Q: The target is the bacterial endoribonuclease MazF: MIEVRRGDVVLVAFPFVSESQVQRKRRPALVVQSDRYNRRRAAVIIAAITSSRAHQELPSKVAVAKDSPEGLSAGLKLDSVVDCQTLATVPREEIVRRLGRFSPEFMRIVDRALEDALGLTPPT

The starting minibinder is: MTIKEKLKEKVKSSPKLKDEKVKQQLLEIIDQAKEEMLLDVIALVLLVLNKPEQDYQADFKAFMS

The two are predicted to dock like this:
Amino acid sequence: MIEVRRGDVVLVAFPFVSESQVQRKRRPALVVQSDRYNRRRAAVIIAAITSSRAHQELPSKVAVAKDSPEGLSAGLKLDSVVDCQTLATVPREEIVRRLGRFSPEFMRIVDRALEDALGLTPPT
Amino acid sequence: MTIKEKLKEKVKSSPKLKDEKVKQQLLEIIDQAKEEMLLDVIALVLLVLNKPEQDYQADFKAFMS
Repeated sequence: MIEVRRGDVVLVAFPFVSESQVQRKRRPALVVQSDRYNRRRAAVIIAAITSSRAHQELPSKVAVAKDSPEGLSAGLKLDSVVDCQTLATVPREEIVRRLGRFSPEFMRIVDRALEDALGLTPPT
Repeated sequence: MTIKEKLKEKVKSSPKLKDEKVKQQLLEIIDQAKEEMLLDVIALVLLVLNKPEQDYQADFKAFMS
């Protein structure tokens, strides 16, 4: 069983529909659930991490260059975006492995992006 | 306004949250949350408000357990 902490970047087997079938694809995700709940729960709240070639600056989406200190620490292979509007609860058994983690400083940026995703900043 | 007050207003005003039982449970969770748990509550509200009802019920149940 993989132990995870808030700020860990993990590889998750996500379900999706392709050609009328449910399949699974492994994608990176950011653990945003507190460690109090990580120790107690069978499921983990994550934020989606997507690759982006045409990133639009939005407060709820946090860009991470793969060659930046944060991208290297997180084990990202592509220039990526942490999408704080796209959260999911995943069972621990769907976490394939830990790729790395973000710093506390970066997680404070993520915290603000989560607040923005709720519209606690000006909505558009 | 405090973060809790903003969260409560968001839950109360959301047109997508039609299940009054879930709404009241969310409001109670927000009200009782300690400061160290506010980020988890923010994540829960995001899950509930951004998903269709059938999708967020599992997330909400997992959080409550």

How does it sit on the target?

A: Its third helix lays I42, L46 and L47 against a hydrophobic patch formed by target I45, L87, L114 and L118, with helices 1 and 4 on the flanks. All structures and binding effects here are a model's plausible guesses, computed rather than measured.

Q: Binder D40 hydrogen-bonds to the backbone and side chain of target S34 and rests against target Y37. What does D40W do?

A: Predicted binding is far weaker, with no reliable placement of the binder. Tryptophan probably crowds the site, and it cannot accept hydrogen bonds as aspartate does.

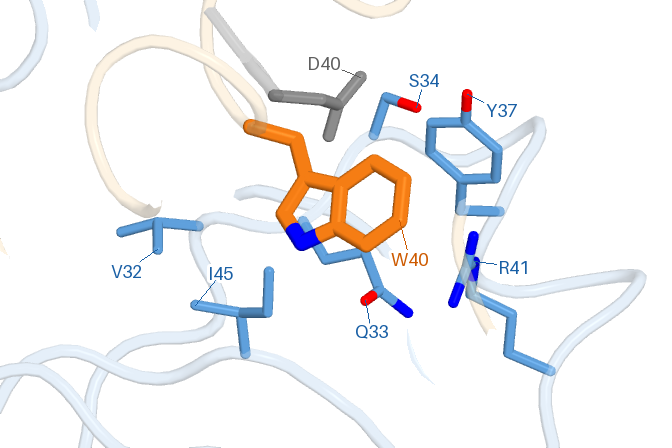
D40W overlaid on the earlier pose near target S34 and Y37, with the old side chain gray, the new one orange and target residues blue. Dashes in these pictures mark polar contacts in a single prediction; the description keeps to bonds found in a majority of the models.

Q: In helix 4, binder D59 hydrogen-bonds to target T89. What about D59K?

A: This mutant comes out far behind in the prediction, and its pose is uncertain. A positive charge may be poorly suited beside hydrophobic target I45.

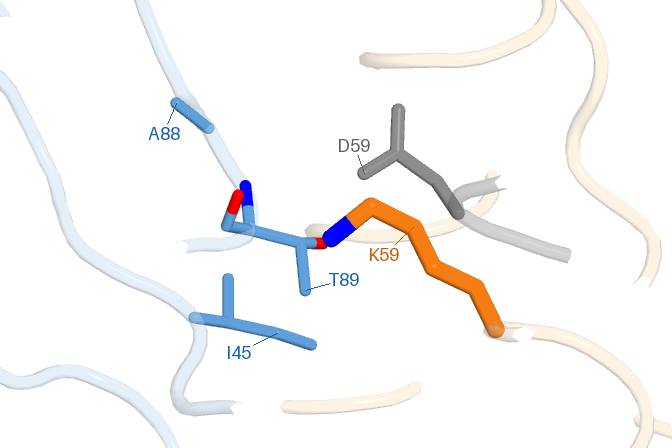
D59K on the earlier pose, near target I45, A88 and T89.

Q: And replacing that same aspartate through D59M?

A: The modelled interaction gets stronger, making this the best design so far. M59 trades the hydrogen bonds for packing on target I45 and T89, suggesting that nonpolar contact is worth more here. Binder A62 also meets target R41, while binder F63 loses its backbone bond to that arginine and binder A43 eases off target I45.

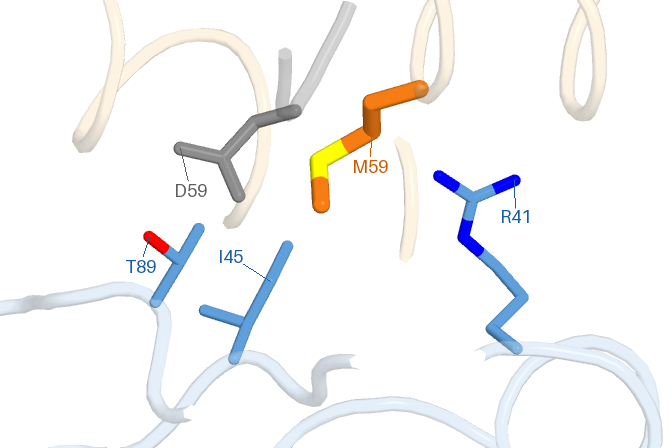
D59M with the old binder overlaid on the new pose, near target R41, I45 and T89.

Q: Binder L47 nestles against target I45, L87 and A88. How does L47A fare?

A: It is predicted to impair binding severely, leaving no dependable pose. Alanine's lone methyl probably leaves a gap in the hydrophobic center of the interface.

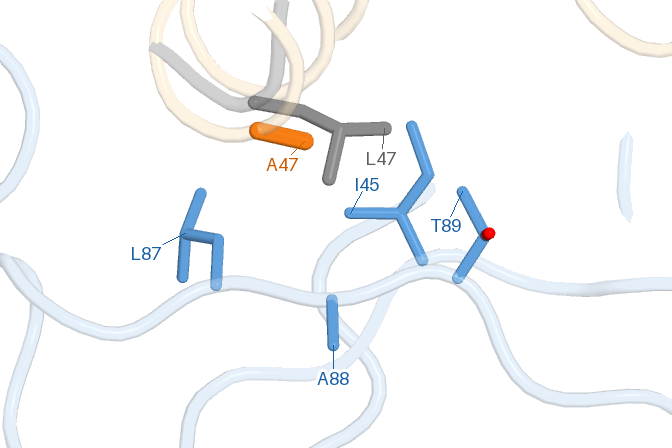
L47A beside target I45, L87, A88 and T89.

Q: Binder L44 grazes target I45, and binder N50 hydrogen-bonds to the backbone of target Q85. What about L44K with N50T?

A: Predicted binding is much weaker, and the docking is uncertain. Lysine may bring charge too near the hydrophobic patch, or the shorter threonine may miss the backbone bond.

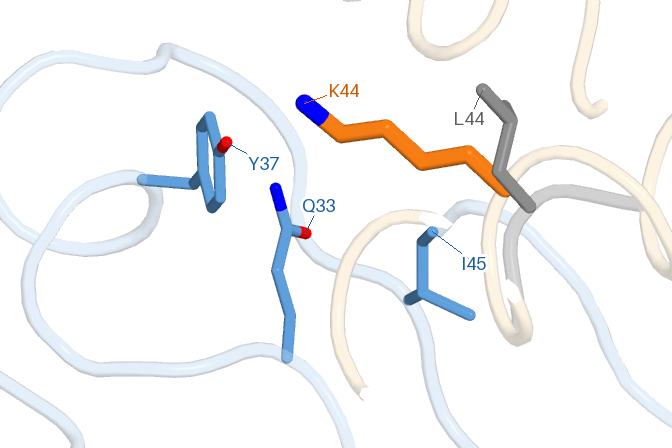
L44K on the earlier pose, near target Q33, Y37 and I45.

Q: Binder A43 lightly touches target V32, I45 and L87. Does A43T matter?

A: Predicted binding is about the same, so alanine stays. T43 packs against target I45 while binder M59 loses target T89, and these changes may cancel.

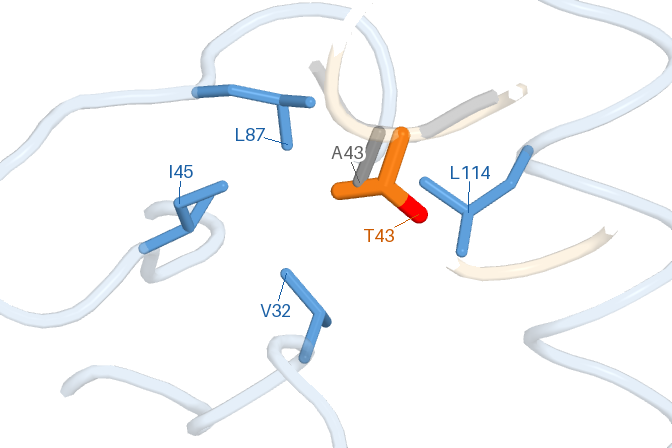
A43T among target V32, I45, L87 and L114.

Q: Back at binder D40, bonded to target S34, what does D40Y do?

A: The modelled interaction gets far weaker, with no trustworthy pose. Like tryptophan, tyrosine seems a poor replacement for a compact, charged hydrogen-bond acceptor.

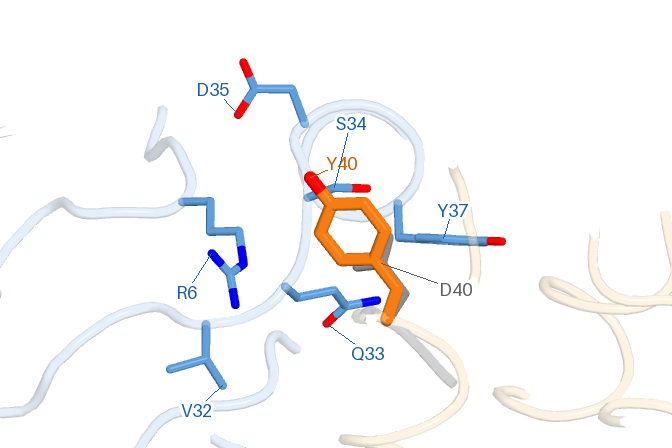
D40Y on the earlier pose, near target Q33, S34 and Y37.

Q: In helix 1, binder L7 leans on target L120. What about L7I?

A: It comes out ahead in the prediction and is kept. I7 reaches both target L118 and L120, so branching closer to the backbone apparently fits this surface better.

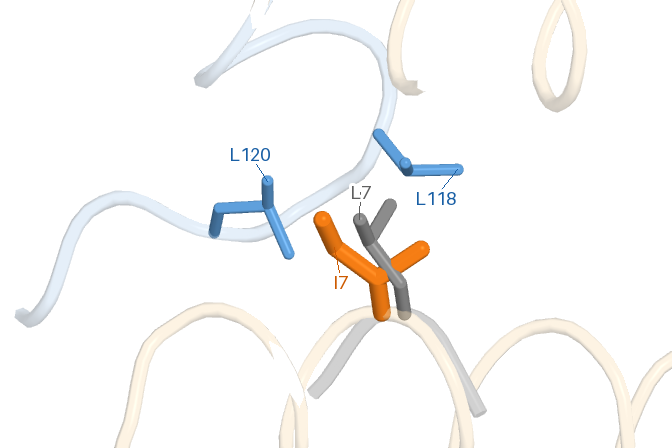
L7I beside target L118 and L120.

Q: Binder F63 lies against target Y37. And F63M?

A: The prediction is essentially level, and F63 stays. Methionine touches the same tyrosine, suggesting that an aromatic ring is optional here.

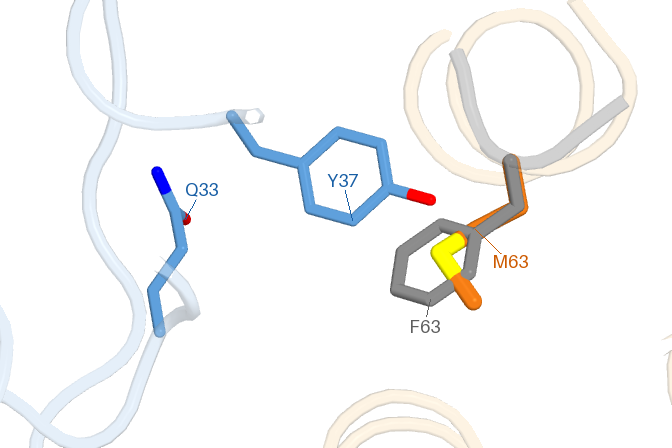
F63M near target Q33 and Y37.

Q: Binder D40 bonds to target S34, while binder L46 contacts target L87, L114, A117 and L118. How does D40N with L46Q fare?

A: It falls far behind in the prediction, without a settled pose. Burying polar glutamine among leucines could be costly, as could removing aspartate's charge, but this mutant cannot separate the two.

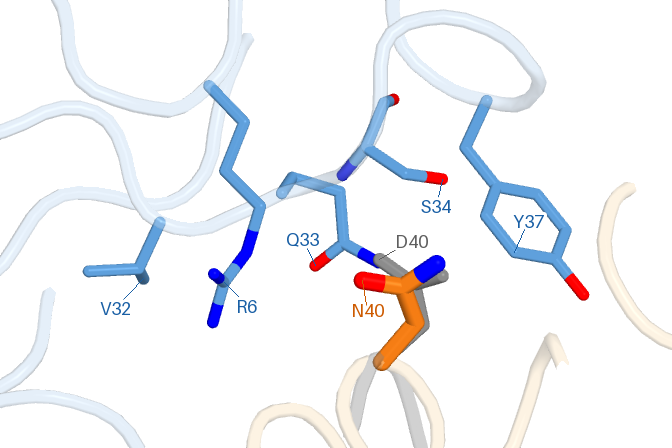
D40N on the earlier pose, near target R6, S34 and Y37.

Q: Binder I7 touches target L118 and L120, and binder L39 touches target D111. What about I7L with L39A?

A: Predicted binding is weaker. L7 keeps only target L120, A39 just brushes target R6 and D111, and binder K10 and I42 shift off target L118. Lost packing is the likely cause, consistent with the earlier comparison of leucine and isoleucine at position 7.

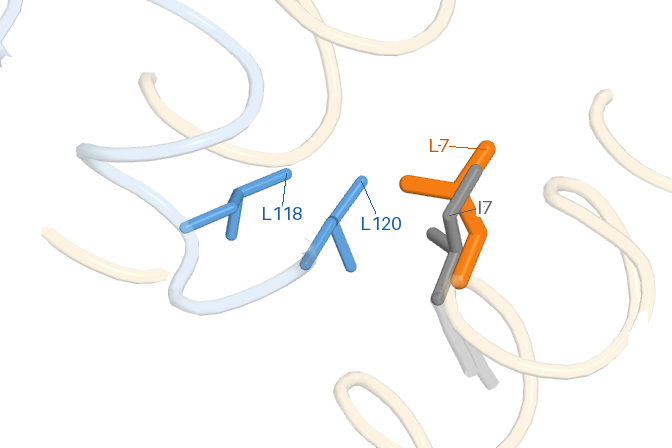
I7L beside target L118 and L120.

Q: Binder L39 rests on target D111, and the binder's loop residue K51 skims target L87 and A88. What do L39I and K51N do?

A: Together they are predicted to improve binding, and both carry forward. I39 adds target L114, N51 hydrogen-bonds to the backbone of target L87, and binder I42 gains target E115. Either the packing or the bond could be responsible.

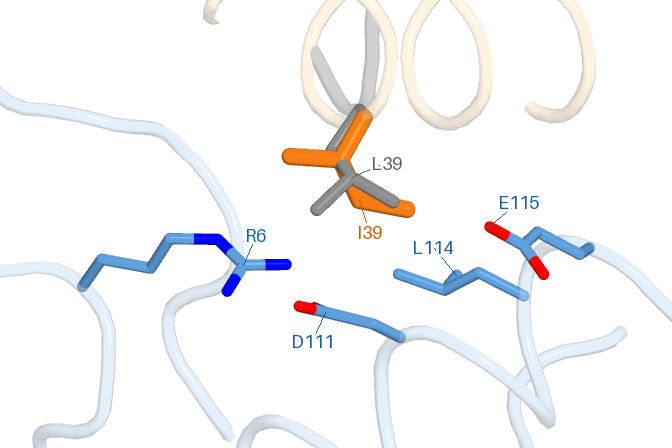
L39I among target R6, D111, L114 and E115.

Q: Binder K10 lies on target L118 and G119, and binder L46 sits in the leucine-rich patch. And K10Q with L46I?

A: Predicted binding hardly changes, so neither is kept. Q10 loses target G119 and I46 loses target A117, while binder I3 gains target L120. Isoleucine keeps the leucine contacts, which may be enough.

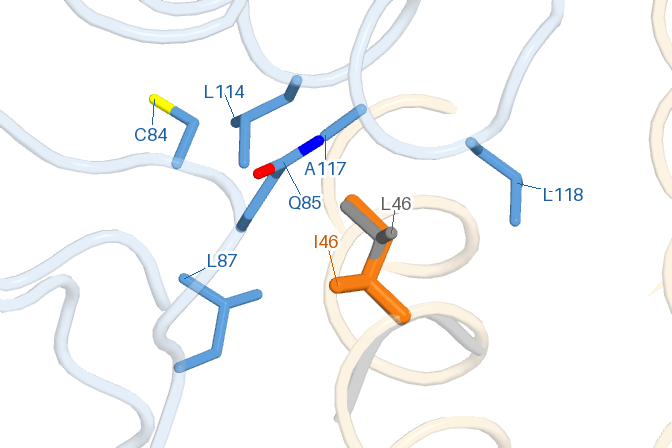
L46I among target L87, L114, A117 and L118.

Q: Binder I7 covers target L118 and L120, and binder L44 grazes target I45. What about I7H with L44E?

A: The modelled interaction gets much weaker, and no pose is convincing. Both substitutions put polar groups beside hydrophobic target residues, so either might be at fault.

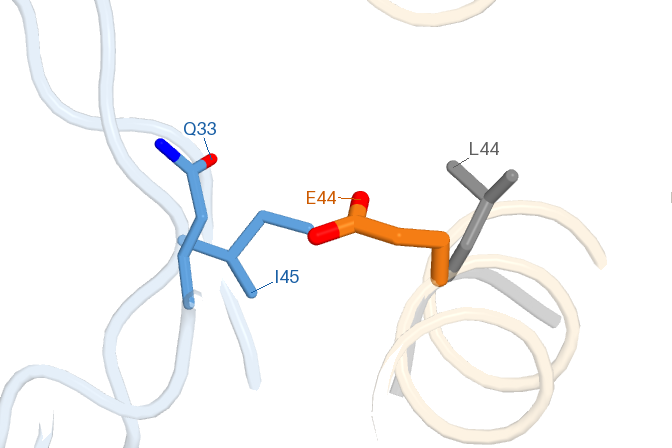
L44E on the earlier pose, near target Q33 and I45.

Q: Binder K6 scarcely reaches target L120, and binder N51 bonds to the backbone of target L87. How does K6L with N51S fare?

A: It comes out behind in the prediction. L6 remains peripheral, S51 loses the bond, and helix 4's contacts shift. Serine may be too short, though its effect is not isolated.

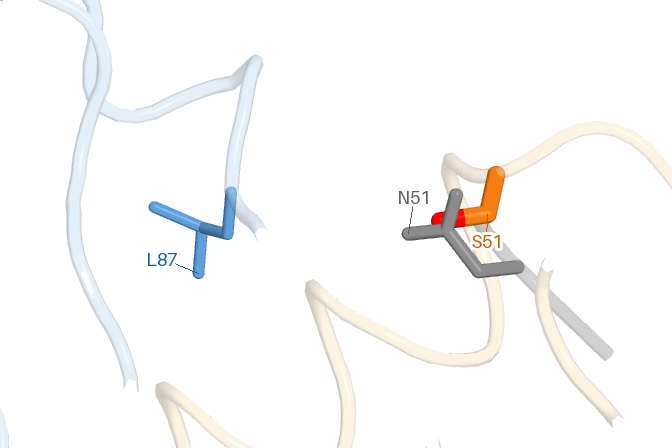
N51S beside target L87.

Q: Binder M37 packs against target R36 and Y37, and binder A62 against target R41. What about M37E with A62M?

A: Predicted binding is stronger, and this becomes the best design so far. E37 retains only target R36, while M62 brushes target Q33, Y37, A42 and A43. Glutamate may complement the arginine's charge, but the contacts do not clearly explain the gain.

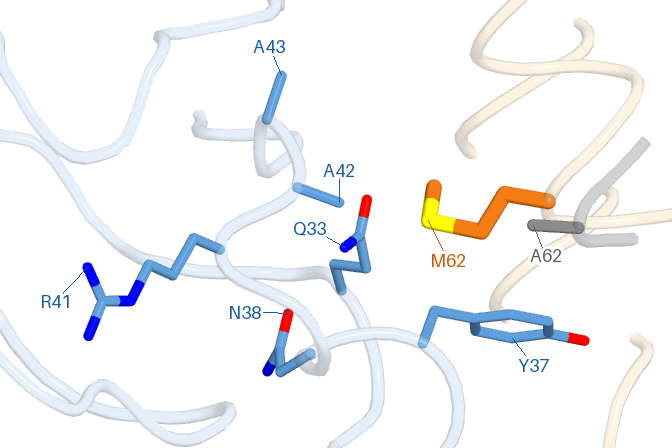
A62M near target Y37, R41, A42 and A43.

Q: Binder I3 has no steady target contact, and binder K6 only skims target L120. What do I3L and K6E do?

A: The modelled interaction stays about level, and neither is adopted. L3 grazes target L120 and E6 hydrogen-bonds to target T121, but binder I7 loses target L118, perhaps offsetting that gain.

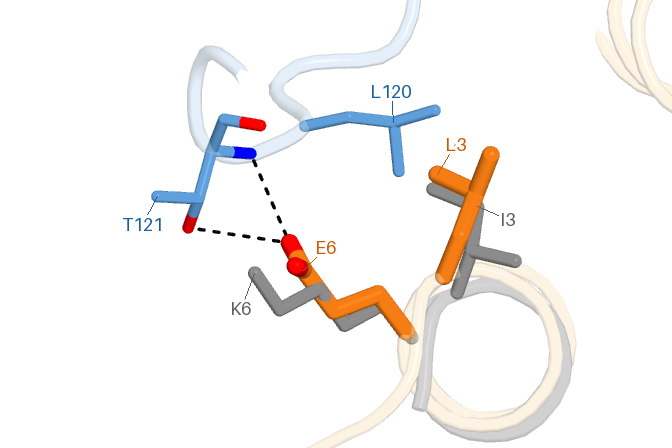
K6E and I3L near target L120 and T121.

Q: Binder E36 hydrogen-bonds through its backbone to target R36, and binder L44 brushes target I45. And E36R with L44M?

A: The pair is predicted to impair binding. Both contacts persist, but binder E37 loses target R36 and binder M59 loses target I45. Repulsion between the arginines is plausible, although L44M could contribute.

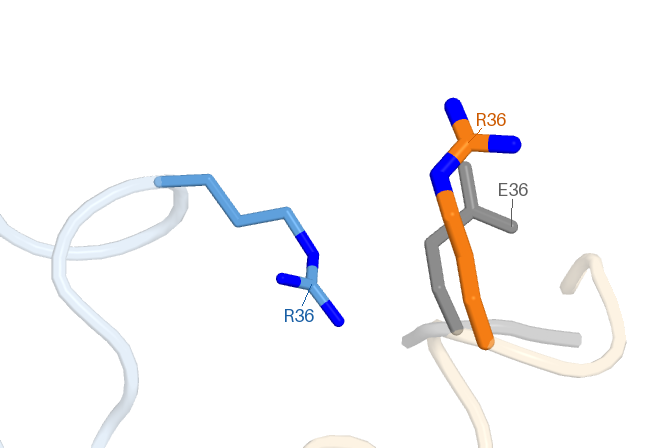
Binder E36R beside target R36.

Q: Which design is best overall?

A: The one carrying L7I, M37E, L39I, K51N, D59M and A62M, which has a confidently modelled interface and far stronger predicted binding than the start: MTIKEKIKEKVKSSPKLKDEKVKQQLLEIIDQAKEEELIDVIALVLLVLNNPEQDYQAMFKMFMS

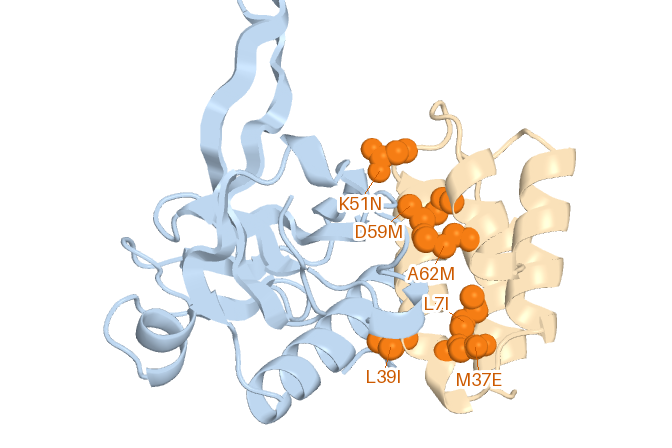
The final complex, with the target pale blue, the binder pale orange and side chains that differ from the start as orange spheres.

Q: What does this target want from a binder?

A: The predictions favor a hydrophobic helix face, with sizeable aliphatic side chains at binder positions 39, 42, 46 and 47 covering target I45, L87, L114 and L118. Binder I7 extends that face toward target L120, and binder M59 adds packing on target I45. Either phenylalanine or methionine serves at binder position 63, against target Y37.

Around this core, they favor compact hydrogen-bonding residues, most clearly binder D40 against target S34. Asparagines at binder positions 50 and 51, near the target's backbone, and glutamates at binder positions 36 and 37, near target R36, also look useful, though that evidence comes from paired substitutions.

They disfavor aromatic rings at binder position 40, alanine at 47 and lysine at 59. Less certainly, they also argue against charge at binder position 44, polar residues at 7 or 46, and arginine at 36.